Q: A lone tryptophan sits on a helix at this site on a thioesterase from Rhodobacterales. What surrounds it, and how does the minibinder fit?

The target sequence: MTNSPALGVTDLQSILQENFADWVRALDLTVTEASPEAVELHMPLAPHLARVGGIVSGQALAALADTSMVLAAVAHAGEMRMFATTDLHTQFLRPGVGSAILCRAEVVRAGRALVFARADMREESSGKLVASATATFYAP

The starting binder: HDETRTRTATRTYTSDDGNREVTLTITYTKDPEGLRDLRFRFDYGDFEKMPPVPFAYLVNFDFDFDFFDDDFDVDAFARSFDDNLSRYLNR

Predicted complex (target, then binder):
């Protein structure tokens, strides 16, 4: 990955496709916003990601949050770095339905070796908050 | 009414040469109101020995698991990370 001044949507989409292995195809994620301050990802609610009743899988939400927060850390740093997750904490607040989930992720604080991030996941159409998450990354 | 329930699974992975180790702890909590809380913690032994890795190698969710199932099996879920974590430690 070449170093650039700021990572845009296309840069983050490429990082997602190159560094998130086989299960990423199952999520069908699209980066819709990218800046050093925050990123946003779109996850369509395809049938394999939903439970009976069209409710999004909690496992899909956790994976979406994790991926989004890593990309937020990358965007904040301005380059791909070797992040290791030490903590991922997801709270499932209400059943998610509809056509897609939007996940907005940001770095809360970055130090020399630690990165704290958070994410909120909302139904695309209603804006209702379905889940929230936090993470800690170690990046020597 | 139901009480709050917490389940924890812990698994330790060691590289073939014995030099690298990670312990995964997954804690799942369900409250009577239907809220769910899922926490992963990765405890690395000597982080200086850990290979450089994109995050994706640590996370490879098996979408057959359902966190909303009343009988969610946290131990089976934790085992679903075995292949990816073993591969990571042996890079």
């Amino acid at each position: 990955m070449t170093n650039s001044p700021a990572l845009g949507v296309t840069d983050l989409q490429s990082i997602l496709q190159e560094n998130f292995a086989d299960w990423v195809r199952a999520l069908d994620l699209t980066v819709t916003e990218a800046s050093p301050e925050a990123v946003e990802l779109h996850m369509p609610l395809a049938p394999h990601l939903a439970r009976v009743g069209g409710i999004v899988s909690g496992q899909a939400l956790a994976a979406l949050a994790d991926t989004s927060m890593v990309l937020a850390a990358v965007a904040h740093a301005g380059e791909m770095r070797m992040f290791a997750t030490t903590d991922l904490h997801t709270q499932f607040l209400r059943p998610g339905v509809g056509s897609a989930i939007l996940c907005r992720a940001e770095v809360v604080r970055a130090g020399r070796a630690l990165v704290f991030a958070r994410a909120d996941m909302r139904e695309e159409s209603s804006g209702k908050l379905v889940a929230s998450a936090t993470a800690t990354f170690y990046a020597p | 009414h139901d009480e709050t329930r917490t389940r924890t699974a812990t698994r330790t992975y060691t590289s073939d040469d014995g030099n690298r180790e990670v312990t995964l702890t997954i804690t799942y909590t369900k409250d009577p109101e239907g809220l769910r809380d899922l926490r992963f913690r990765f405890d690395y032994g000597d982080f200086e020995k850990m290979p450089p890795v994109p995050f994706a190698y640590l996370v490879n969710f098996d979408f057959d698991f359902d966190f909303f199932d009343d009988d969610f099996d946290v131990d089976a879920f934790a085992r679903s990370f075995d292949d990816n974590l073993s591969r990571y430690l042996n890079r």

A: Target Trp23 belongs to a helical surface beside an exposed strand. The binder's third strand pairs with that strand, backbone to backbone, while a long binder loop covers the helices. All structures and changes in binding here come from computation, not measurement.

Q: With the start as the parent sequence, what does p.Asp62Pro + p.Phe63Trp do?

A: Computed binding holds level. In the loop, Phe63 rests against target Gln59, whereas the bulkier tryptophan finds no lasting partner. Pro62 only grazes Gln59, and the aspartate it replaces has no steady contact. Without a gain, the parent sequence stays.

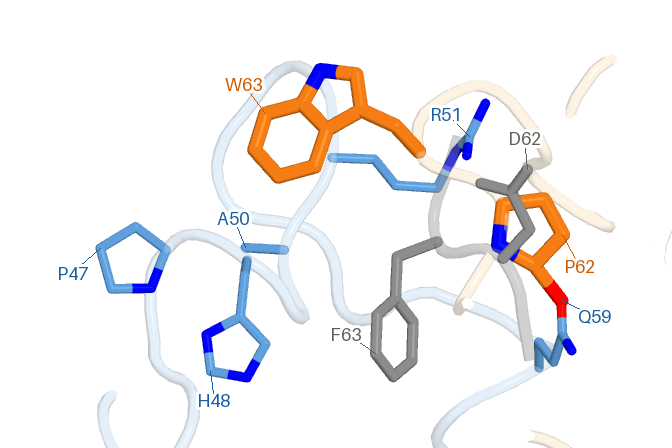
Replacements p.Asp62Pro + p.Phe63Trp near target His48, Arg51 and Gln59, with old side chains gray, new ones orange and target residues blue. These views use one predicted model apiece and draw its polar contacts as dashes; the text follows the consensus of the predictions, so the two can differ.

Q: And p.Leu38Lys + p.Phe65Asn?

A: Computed binding goes down. Lys38 still meets target Phe92 but loses leucine's backbone hydrogen bond to Thr90. In the loop, Asn65 turns a faint contact into a backbone hydrogen bond to target Gln59. A charge may disturb the strand pairing, though neither replacement is isolated.

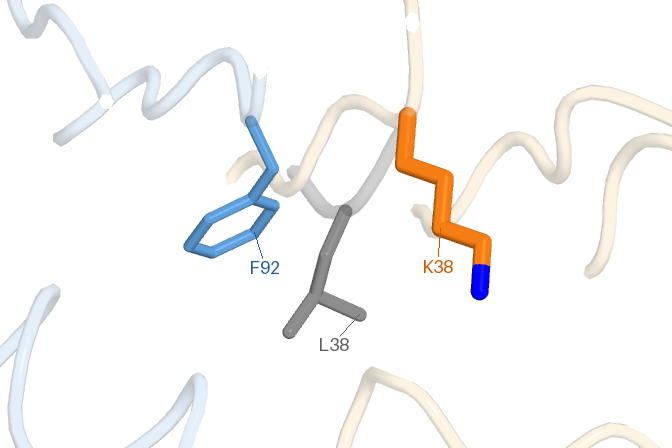
Replacement p.Leu38Lys beside target Phe92.

Q: What about p.Ala56Phe + p.Tyr88Leu?

A: Computed binding hardly moves. Loop residue Ala56 only skims the target, while phenylalanine lies against its Phe20, Asp66 and Val70. Binder position 88, on the helix, has no stable contact either way. Why the added packing earns nothing is unclear.

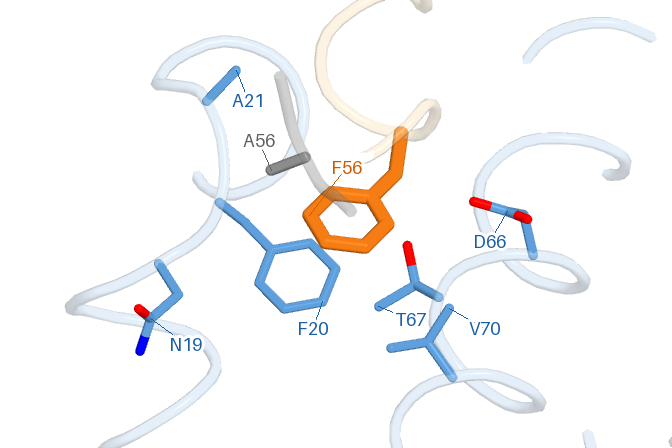
Replacement p.Ala56Phe among target Phe20, Asp66 and Val70.

Q: How does p.Phe47Leu fare?

A: It leaves computed binding about the same. The loop phenylalanine touches target Ala84, Tyr138 and Pro140, and leucine keeps only Tyr138. A smaller hydrophobic side chain seems sufficient.

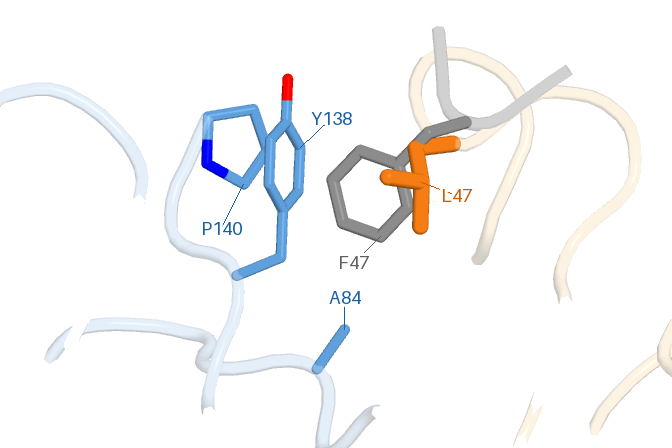
Replacement p.Phe47Leu with target Ala84, Tyr138 and Pro140.

Q: And p.Arg39Tyr, on the pairing strand?

A: There is no real change in computed binding. Both side chains lie against target Asp87 and His89. Tyrosine's hydrogen bond to Asp87 may compensate for losing arginine's salt bridge there.

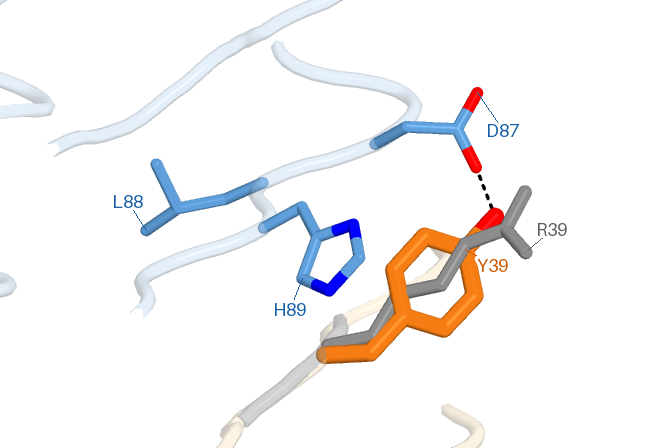
Replacement p.Arg39Tyr beside target Asp87 and His89.

Q: What happens with p.Asn60Ile + p.Phe67Tyr?

A: Computed binding stays level, although the binder shifts its pose. Phe67 nestles against target Gly58, Gln59 and Phe92, while the more polar tyrosine merely brushes Gln59. Loop position 60 has no steady partner before or after.

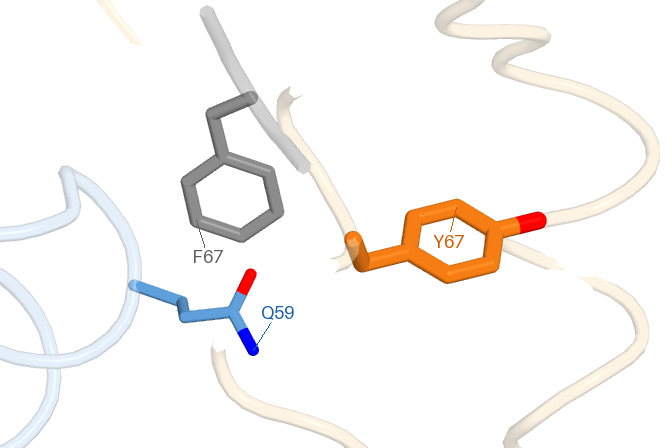
Replacement p.Phe67Tyr near target Gln59.

Q: What does p.Phe63Leu do?

A: Computed binding is essentially unchanged. Contact with target Gln59 fades, and binder Pro52 leaves target Met82. As with tryptophan, the result suggests that this phenylalanine's packing is dispensable.

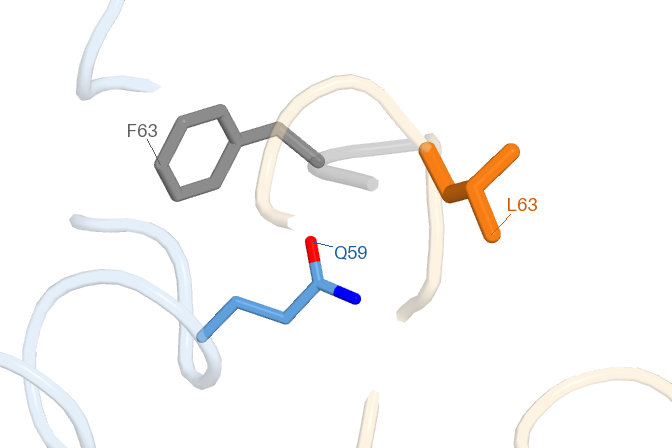
Replacement p.Phe63Leu near target Gln59.

Q: And p.Phe63Glu + p.Phe65Glu?

A: This design roughly matches the parent sequence in computed binding. Position 63 trades packing against target Gln59 for a glancing touch on His48. Position 65 goes from brushing target Ser57 and Gln59 to brushing Arg51. Both charges may be tolerated because they remain exposed to water.

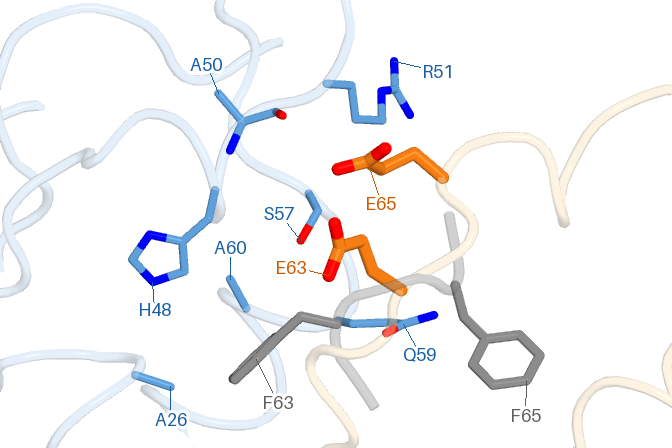
Replacements p.Phe63Glu + p.Phe65Glu near target His48, Arg51, Ser57 and Gln59.

Q: How about p.Phe40Tyr + p.Pro52Tyr?

A: The pair sends computed binding down. Tyr40 preserves the strand's backbone bond and packing with target Leu88, but Tyr52 loosens proline's contact with target Met82, and binder Phe47 loses target Ala84. An awkward hydroxyl at 40 or a reshaped loop at 52 could be responsible.

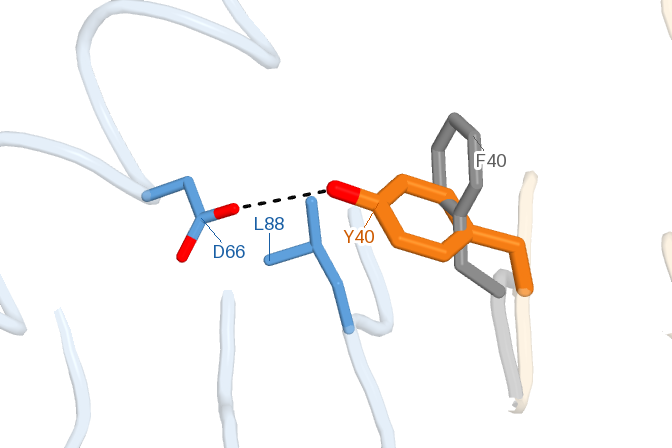
Replacement p.Phe40Tyr with target Asp66 and Leu88.

Q: What comes of p.Phe61His?

A: Computed binding goes up, and this design becomes the parent sequence. Phenylalanine only skims target Trp23 and Ala63, whereas histidine settles against Trp23 and Ala26. The smaller, polar ring probably suits the tryptophan's surroundings better. Elsewhere, binder Pro52 gains target Phe83, Ala84 and Pro140, while some contacts disappear, including binder Asp66's salt bridge to target Arg51.

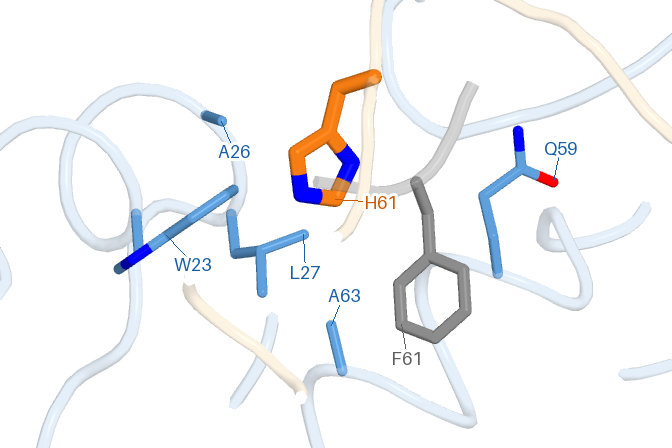
Replacement p.Phe61His beside target Trp23, Ala26 and Ala63.

Q: And p.Pro52Ile + p.Pro54Ser?

A: Against the new parent sequence, computed binding goes down. Ile52 keeps proline's partners. Ser54 exchanges target Phe20 and Met82 for Val70 and a backbone bond with Phe83. Proline restricts the backbone, so the loop may lose useful rigidity, but the cost cannot be assigned to either position.

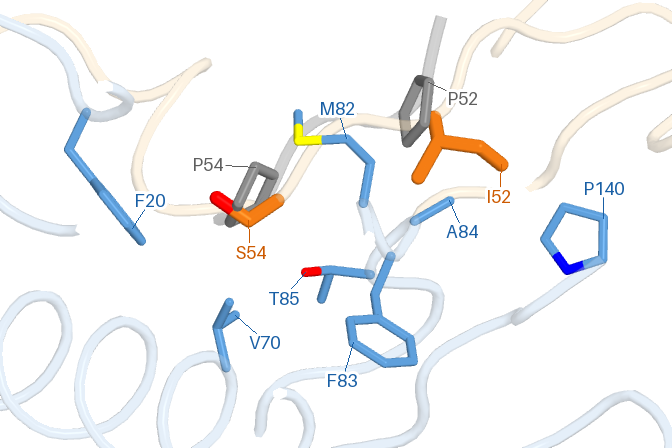
Replacements p.Pro52Ile + p.Pro54Ser among target Phe20, Val70, Met82 and Phe83.

Q: What about p.Phe55Leu?

A: Computed binding drops. This loop phenylalanine fits among target Ala62, Ala63, Asp66, Thr85 and Leu88, with backbone hydrogen bonds to Asp66 and Thr85. Leucine loses those bonds and the alanine contacts. It seems too small to fill the space between helix and strand.

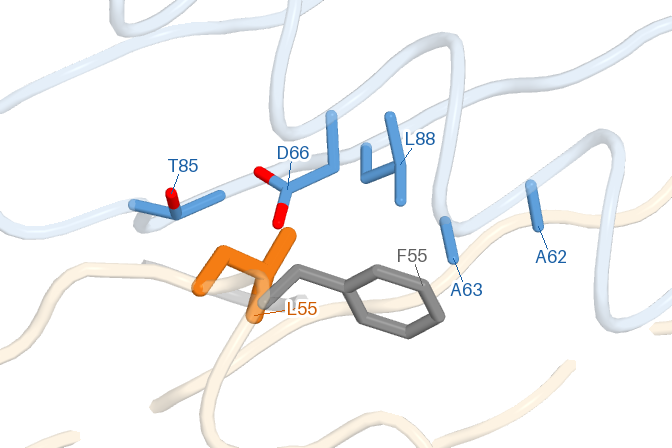
Replacement p.Phe55Leu among target Ala62, Ala63, Asp66, Thr85 and Leu88.

Q: How does p.Phe40Val + p.Asn60Pro fare?

A: It takes computed binding up, and both replacements join the parent sequence. Val40 gives up the ring's packing against target Leu88 but keeps the backbone bond. Position 60 goes from grazing target Gln59 to hydrogen bonding with it through the backbone. Valine favors strands and proline may steady the loop, so either could contribute.

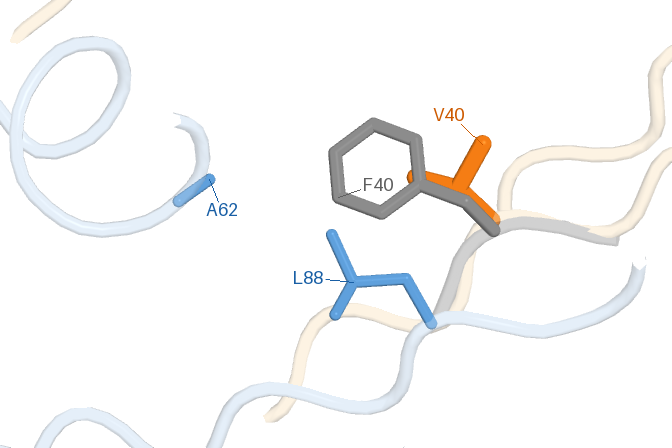
Replacement p.Phe40Val near target Ala62 and Leu88.

Q: And p.Phe42Leu + p.Phe47Ile?

A: Computed binding stays put, so this design is set aside. Leu42 retains the backbone bond to target Thr86, which presumably needs no ring. Ile47 keeps target Tyr138 but lets go of Thr86.

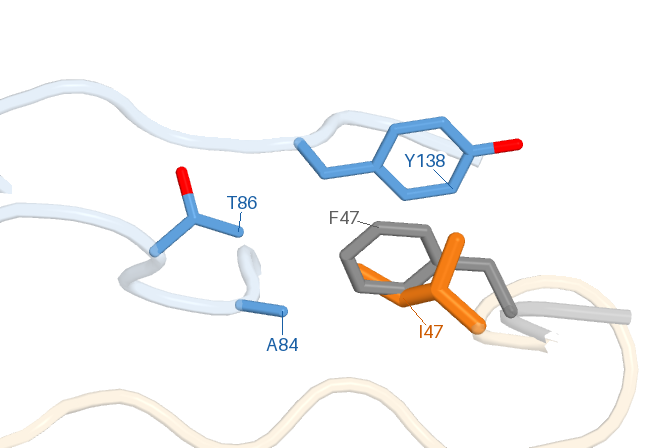
Replacement p.Phe47Ile with target Ala84, Thr86 and Tyr138.

Q: What happens with p.Phe47Ile + p.Phe67Pro?

A: Computed binding goes up, and the parent sequence takes both. Ile47 again keeps only target Tyr138. Pro67 holds on to target Gly58 and Phe92 and swaps Gln59 for Ser57. Nearby, binder Phe65 gains target Gly58 and Phe92, and binder Phe68 gains target Leu93. Proline may shape the loop so that its neighbors fit, though no design tests it alone.

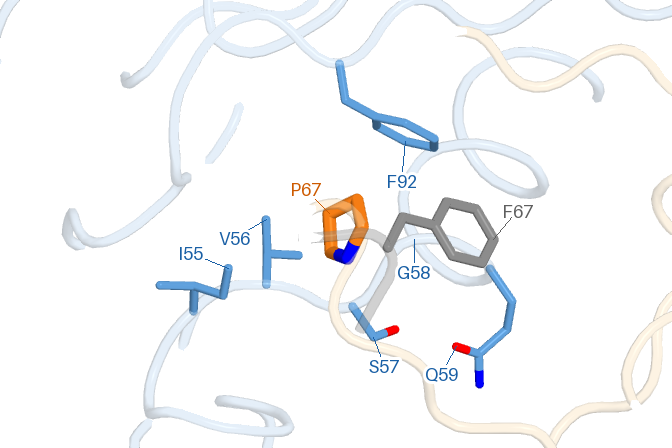
Replacement p.Phe67Pro beside target Ser57, Gly58, Gln59 and Phe92.

Q: What does p.Phe65Gln do?

A: Computed binding is about even with the parent sequence. Glutamine only brushes target Gln59, giving up a backbone bond to Gly58 and packing against Gly58, Gln59 and Phe92. Binder Phe63 finds target Trp23, Leu49 and Arg51, which may offset the loss.

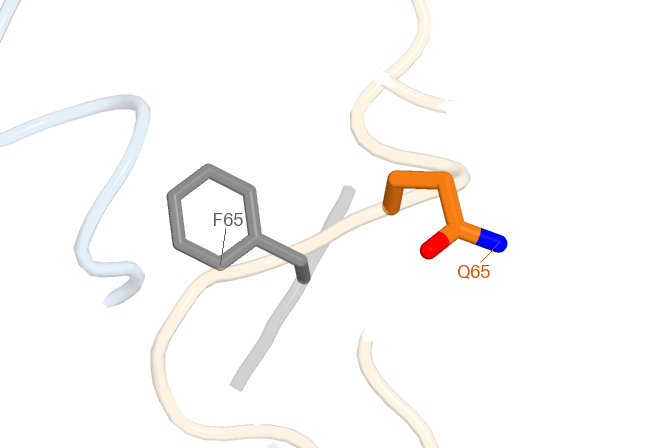
Replacement p.Phe65Gln, with no target residue close enough to draw.

Q: And p.Glu48Asp + p.Phe63Met?

A: They make little difference to computed binding. In the loop, Asp48 leans on target Tyr138 and hydrogen bonds to it, where glutamate hardly makes contact. Met63 keeps the backbone bond to target Gln59. The new hydrogen bond may simply displace one with water.

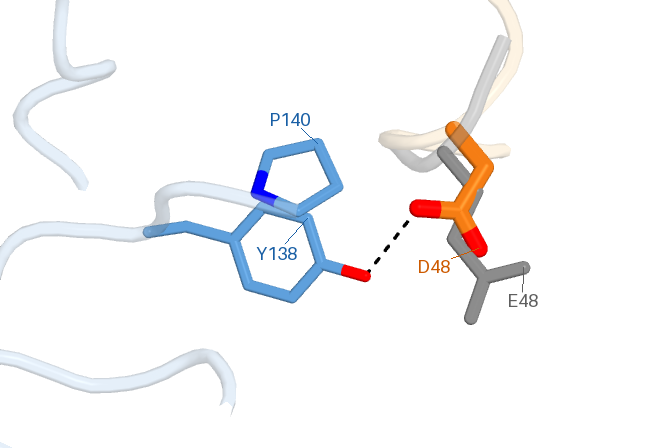
Replacement p.Glu48Asp near target Tyr138 and Pro140.

Q: How about p.Asp64Tyr?

A: Computed binding holds steady. The loop aspartate forms a salt bridge with target Arg51 and a hydrogen bond to Ser57. Tyrosine simply rests against both, perhaps trading polar attraction for surface contact.

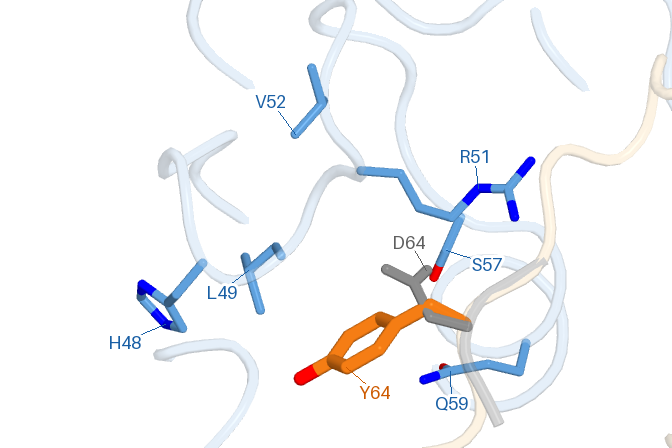
Replacement p.Asp64Tyr beside target Arg51 and Ser57.

Q: Which design comes out best overall?

A: The one carrying p.Phe40Val + p.Phe47Ile + p.Asn60Pro + p.Phe61His + p.Phe67Pro. Its computed binding is far above that of the start, and its interface is predicted with confidence.

Its sequence: HDETRTRTATRTYTSDDGNREVTLTITYTKDPEGLRDLRVRFDYGDIEKMPPVPFAYLVPHDFDFDPFDDDFDVDAFARSFDDNLSRYLNR

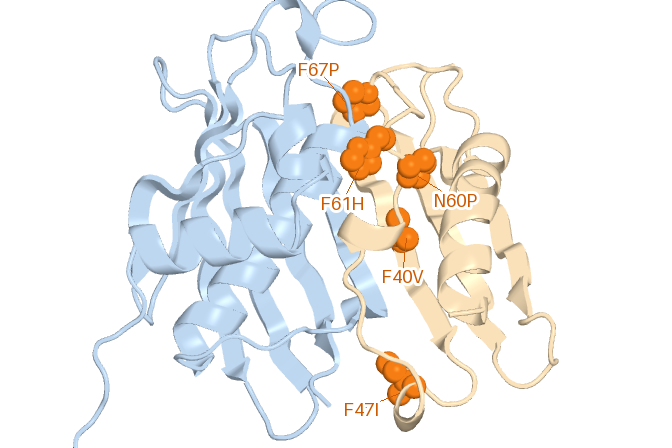
The whole final complex, with the target pale blue, the binder pale orange and side chains that differ from the start as orange spheres.

Q: What does this target want from a binder?

A: The predictions favor a strand whose backbone, at binder positions 36, 38, 40 and 42, pairs with target Phe92, Thr90, Leu88 and Thr86, with a nonpolar leucine at 38. Valine serves at 40, at least alongside Pro60.

In the binder's loop, they favor a large aromatic ring at 55 between the target's helix and strand, and histidine at 61 against target Trp23. Prolines at 52, 54, 60 and 67 appear to hold a useful shape, though that evidence comes from paired replacements. Binder Phe65, Pro67 and Phe68 give target Phe92 a hydrophobic cover. A medium hydrophobic side chain suffices at binder position 47, and positions 39, 63 and 64 tolerate different chemistry.

They argue against shrinking binder Phe55 to leucine, removing Pro52 and Pro54 together, or combining Lys38 with Asn65 or Tyr40 with Tyr52. Extra contact alone, as at binder positions 48 and 56, does not ensure that computed binding goes up.